Minibinder variants against a cupin domain-containing protein

The surface this binder covers is made mostly of loops, where acidic and basic side chains lie among a few aromatic and aliphatic ones. It belongs to a cupin domain-containing protein from Candidatus Hydrogenedentes. All structures and statements about binding here come from computation, not experiment.

Target sequence: MDSRPYLKVNAETQDKERSICGFRQRLLKKEDGAPTSVTRLRTDNAQAHWHRHTHEYYYVLSGEGAIIIDGEEVPVKAGDCVWIRPGHLHQAVGNFEALIMGTPPFDYDDVIMEPPGA

Starting minibinder, 63 residues: DREVARLQERLRRRGRKVNAYYRDDGKTPAFVEVGKKVYAFPRTESETPLQKLKRILREALAQ

In silico complex, binder last:
Amino acid sequence: MDSRPYLKVNAETQDKERSICGFRQRLLKKEDGAPTSVTRLRTDNAQAHWHRHTHEYYYVLSGEGAIIIDGEEVPVKAGDCVWIRPGHLHQAVGNFEALIMGTPPFDYDDVIMEPPGA
Amino acid sequence: DREVARLQERLRRRGRKVNAYYRDDGKTPAFVEVGKKVYAFPRTESETPLQKLKRILREALAQ
Repeated sequence: MDSRPYLKVNAETQDKERSICGFRQRLLKKEDGAPTSVTRLRTDNAQAHWHRHTHEYYYVLSGEGAIIIDGEEVPVKAGDCVWIRPGHLHQAVGNFEALIMGTPPFDYDDVIMEPPGA
Repeated sequence: DREVARLQERLRRRGRKVNAYYRDDGKTPAFVEVGKKVYAFPRTESETPLQKLKRILREALAQ
């Protein structure tokens, strides 16, 4: 176990992986023990989904698009920060690049594609 | 998994896009793309991820 007071990761050292929202480079993960996951994402054919527990944040790095949240189109551009509370269906639209943060960290078992309340 | 591989091959021979993606253990399915549709495999459901993946692929072949 690393006892240093920090963990530093450069996105360019991380594999580009396909996710349900596009191509991602995971910077901080649940396995690292950090309270928040951090991922660099290029959106591509992003799927609508929601989380029971994780608060999700988008900080847009480049490009333009929107996030559909509970049916509302929320436009985004570089510099925008969007907080999505648990329980709300969301879908990125367009091709933009963002940091995605999740508290508690992203968990495959907390990704739900059936609409809430169904 | 040999059945998953066979089902994917059959779909691909029919011209269907199909890609299965796995969690970091390399064994547990995370999600699958079938055409433009994507299905996730949380372990909080009654089907295991592998069971659900097989069901989705079999259903796609039946269409």

The binder's strands lay Y21, A30, F31, V38 and A40 against the target, and its loops bring R23, D24, P42 and R43 alongside. Each round mutates the best design so far, called the incumbent, and is judged against it.

1. What does R23E, a charge reversal in a binder loop, do? The predicted effect is strongly negative. R23 rests against target Y108 and forms a salt bridge with target D109, whereas the variant has no reliably modelled binding position. Glutamate would probably repel the aspartate that arginine attracts.

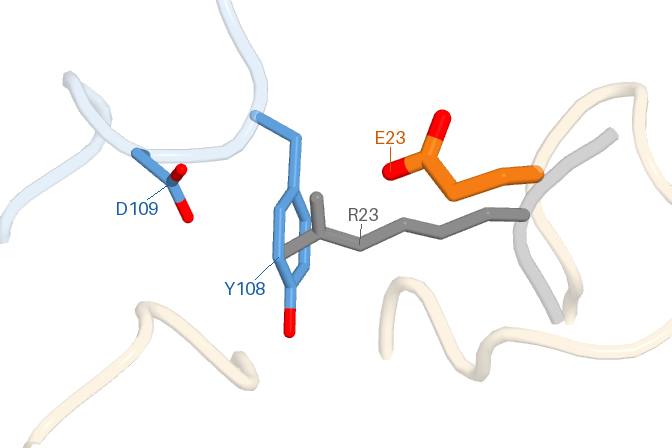
R23E beside target Y108 and D109, with the old side chain gray, the new one orange and target residues blue. Dashes in these pictures mark polar contacts in a single prediction; some don't hold up in repeat predictions, and the text doesn't count them.

2. What about the opposite reversal, E33K, on the binder's second strand? This variant is predicted to bind far more weakly. E33 pairs with target R18, so lysine would set one positive charge against another, which may be why no convincing complex emerges.

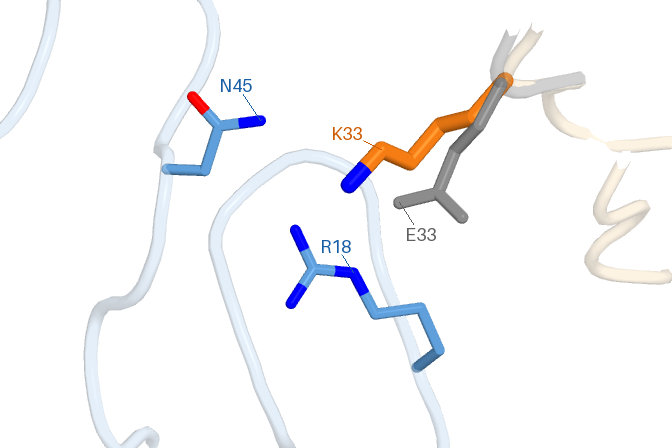
E33K, overlaid on the earlier design's pose, with target R18 and N45.

3. How does the uncharged R23L fare? Predicted affinity is much lower, and the binder's placement becomes uncertain. Leucine could in principle lie against target Y108, but it cannot pair with D109, suggesting that hydrophobic contact alone is insufficient here.

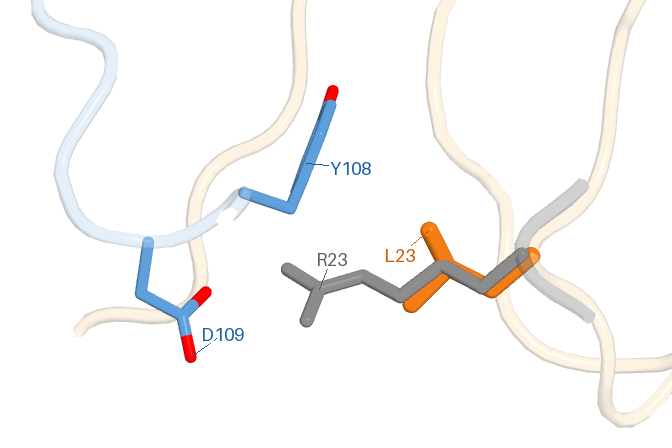
R23L with target Y108 and D109.

4. Does K52L, in the binder's second helix, make a difference? It is predicted to be highly deleterious. K52 only grazes target E114, yet the leucine variant cannot be placed with confidence. So slight a contact does not explain so large an effect.

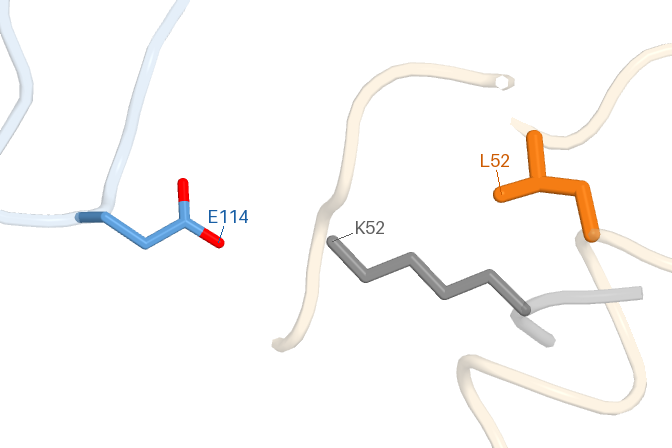
K52L with target E114.

5. What happens with Y39R + P42E, in the third strand and the following loop? The pair is expected to make a much weaker binder, with no dependable binding geometry. In the incumbent, Y39 brushes target M113 and P42 sits against target D109. A glutamate beside that aspartate may be unfavorable, but the two mutations' effects cannot be separated.

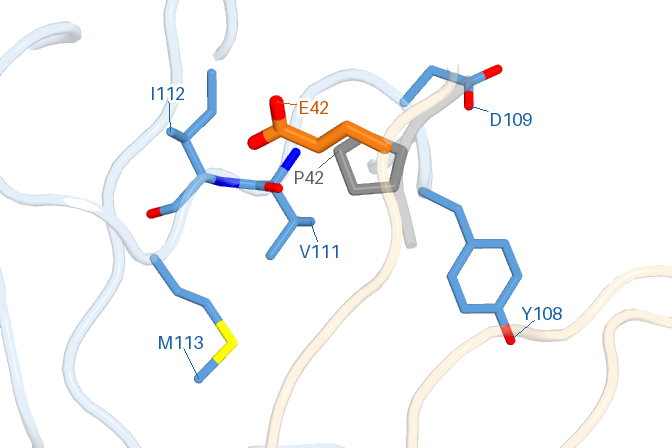
P42E, overlaid on the earlier design's pose, with target Y108, D109, V111, I112 and M113.

6. And K52R, which keeps the helix's positive charge? The predicted effect is positive, and this variant becomes the incumbent. Lysine's faint touch on target E114 gives way to an arginine with no lasting target contact, while binder E45 no longer sits close to E114. Relief of that repulsion between acids may account for the gain.

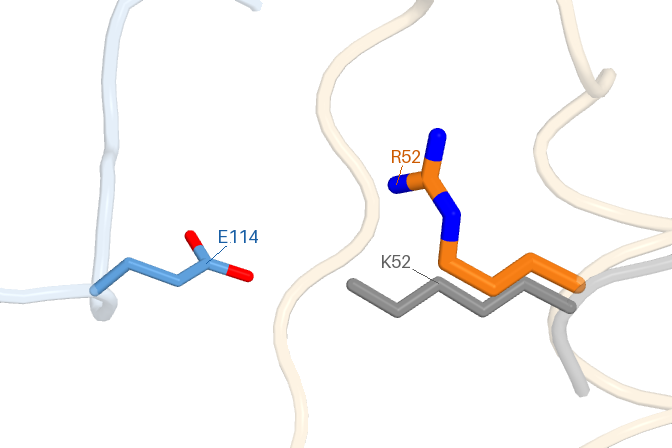
K52R with target E114.

7. What follows from the loop mutations R23D + T48S? Predicted affinity is far lower, and the complex is poorly defined. T48 has no regular contact with the target, while R23 engages target Y108 and D109. Suspicion falls on the aspartate, given the earlier results at position 23, though this round does not isolate it.

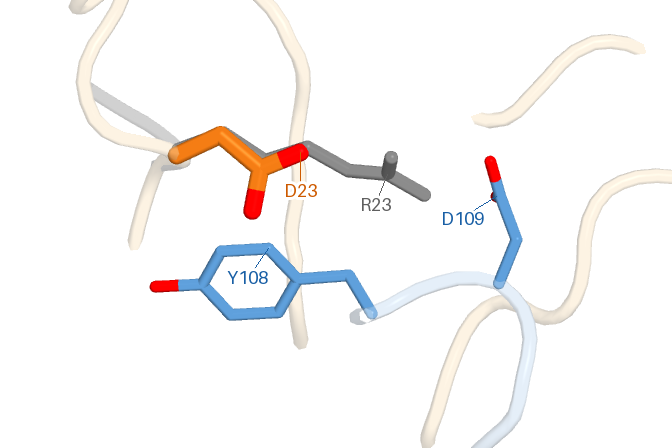
R23D, overlaid on the earlier design's pose, with target Y108 and D109.

8. How does the interface respond to a larger ring, P42Y? The variant is predicted to bind much more weakly. Proline leans on target D109; tyrosine does too, and also reaches I112 and hydrogen-bonds to E114. Meanwhile, binder R43 loses its packing and salt bridge with D109. The added contacts may come at the cost of how the loop sits.

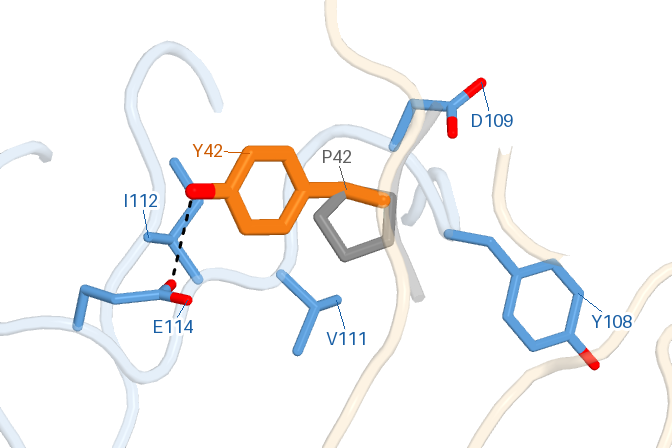
P42Y with target Y108, D109, V111, I112 and E114.

9. What if tyrosine goes next door, as R43Y? The predicted effect is large and negative. Tyrosine keeps arginine's backbone hydrogen bond and packing with target D109, but not its salt bridge. A bulky ring that offers the aspartate no side-chain bond in exchange may be a poor fit.

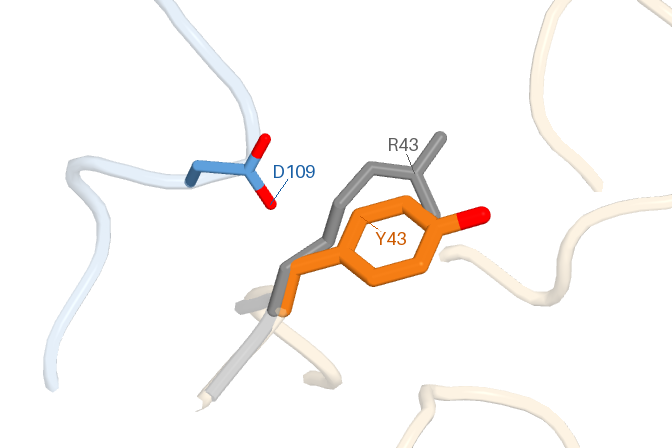
R43Y with target D109.

10. Where does the loop mutation D24Y lead? It is expected to give a far weaker binder. D24 lies near the like charges of target E17 and E31, but also forms a salt bridge with target R26. With tyrosine, no trustworthy arrangement is found, so that bridge may be worth more than the nearby repulsion costs.

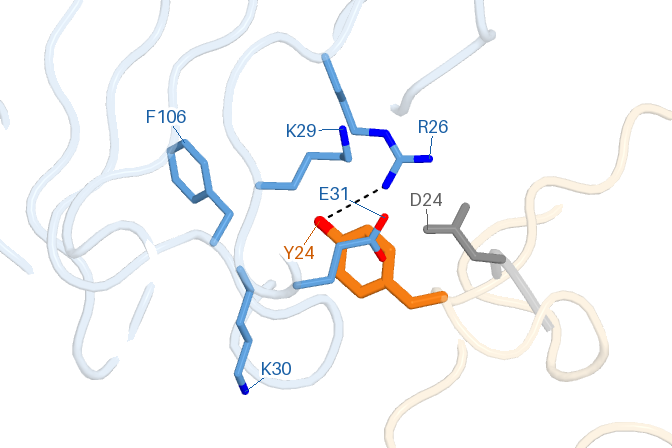
D24Y with target R26, K29, K30, E31 and F106.

11. What does proline bring in R23P? The mutation is predicted to be severely deleterious, leaving the binding mode unresolved. Proline lacks the reach and charge with which arginine meets target Y108 and D109, and it may also distort the loop.

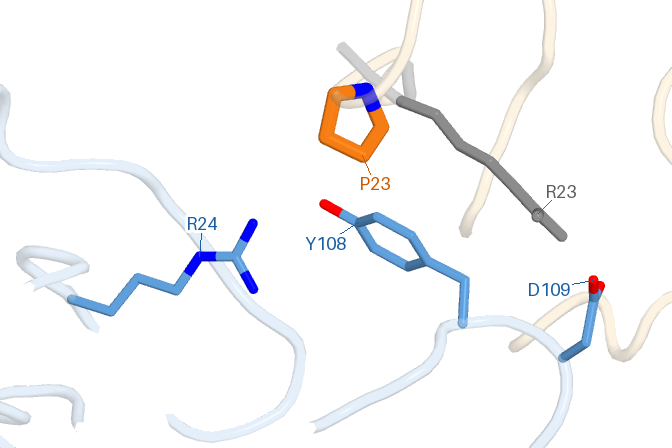
R23P, overlaid on the earlier design's pose, with target R24, Y108 and D109.

12. How about a modest enlargement on the second strand, A30V? Predicted affinity is much lower. A30 lies directly against target Y108, and the valine variant finds no clear seat. The likely reading is that this space fits a methyl group but not a branched side chain.

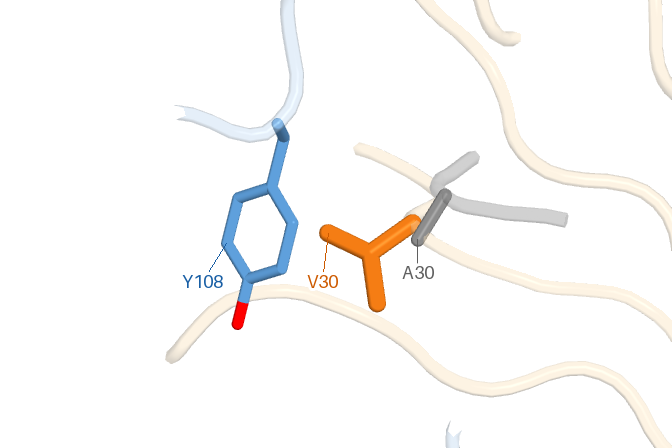
A30V with target Y108.

13. What does histidine do in the loop, as R43H? This variant is predicted to bind more tightly and takes over as incumbent, retaining K52R. Histidine preserves the backbone hydrogen bond and packing with target D109, and replaces the salt bridge with a hydrogen bond. Elsewhere, binder F31 meets target Y108, binder V38 meets target R18, and binder K36 gains a backbone hydrogen bond to target N45. A compact polar ring may let the whole binder settle more favorably.

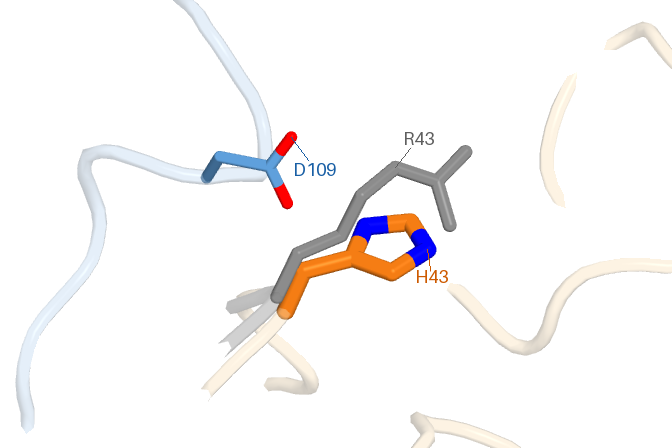
R43H with target D109.

14. What comes of F41L + R52K, which shrinks a loop residue and returns lysine to the helix? The pair is predicted to be beneficial, and both are carried forward. F41 skims target Y108 and D109, while leucine makes no persistent contact. R52 is by now in marginal contact with target E114, and lysine forms a salt bridge there. The gain comes even though binder F31 and E33 lose hold of target R18 and H43 loses its side-chain hydrogen bond. Neither mutation can be credited alone.

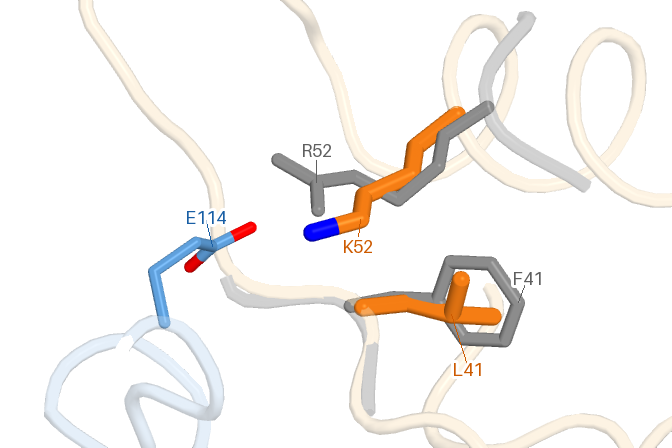
F41L + R52K with target E114.

15. How does the third strand take K37T + A40Y? The predicted effect is strongly negative. K37 lightly touches target N45, Q47 and M113, whereas threonine holds no steady contact. A40 nestles against target V111 and M113; tyrosine adds I20 and Y108, hydrogen-bonding to the latter's backbone. Binder F31 trades Y108 for R18, K36 loses its bond to N45, and P42 leaves D109. The large ring may displace its neighbors, although K37T could contribute.

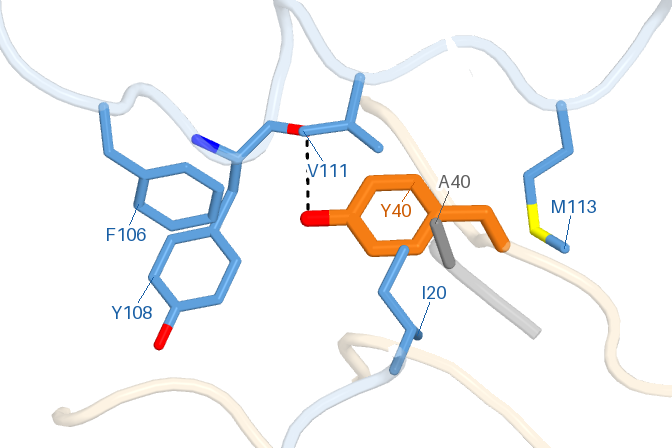
A40Y with target I20, F106, Y108, V111 and M113.

16. What is the result of R23Y + H43K, in the loops facing target D109? The variant is expected to be a much weaker binder, and its position on the target is in doubt. R23 contacts target Y108 and D109, and H43 holds D109 through a backbone hydrogen bond. Losing arginine's salt bridge is a plausible cause, but the lysine's share is unknown.

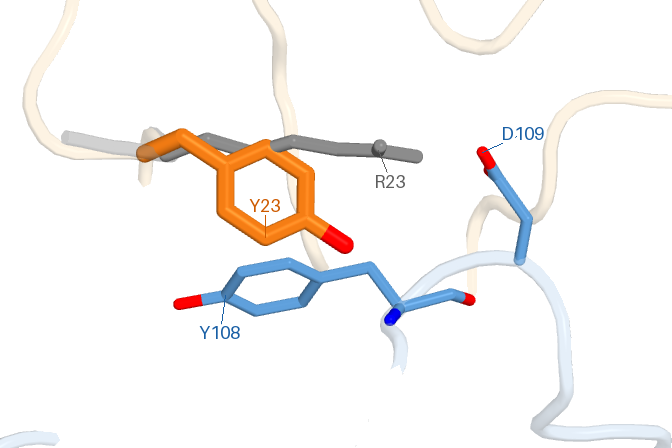
R23Y, overlaid on the earlier design's pose, with target Y108 and D109.

The best design in the series is the incumbent from round 14. It differs from the start by F41L + R43H, since position 52 is lysine again, and its predicted affinity is far higher, with a confidently modelled interface.

Final sequence: DREVARLQERLRRRGRKVNAYYRDDGKTPAFVEVGKKVYALPHTESETPLQKLKRILREALAQ

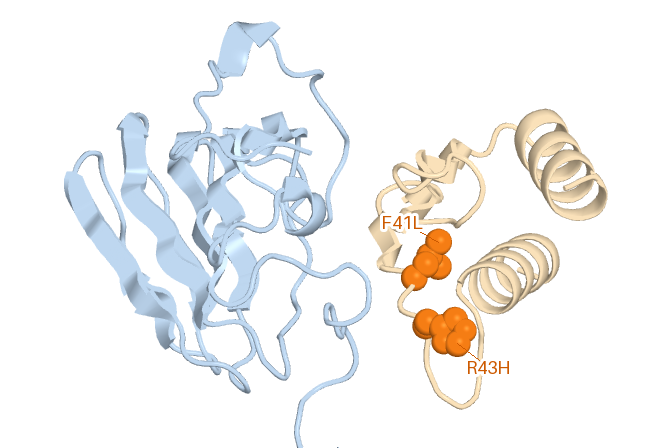
The whole final complex, with the target pale blue, the binder pale orange and the side chains that differ from the start as orange spheres.

So what does this target want from a binder? The predictions favor a close fit around target Y108 and D109: arginine at binder position 23 to meet both, a small alanine at 30, proline at 42, and histidine over arginine or tyrosine at 43. They favor an aspartate at 24 facing target R26, and glutamate over lysine at 33, although its bridge to target R18 is absent from the best design. Position 52, near target E114, does best with a positive side chain, and the top variant combines lysine there with leucine at 41.

Binder Y21, F31, K36 and V38 also carry the modelled interface, at target R18, S19, I20, N45, Q47 and Y108, but no round varies them. The predictions argue against replacing R23, putting leucine at 52, or adding bulk at 24, 30, 42 and possibly 40, even where a larger side chain reaches more of the target.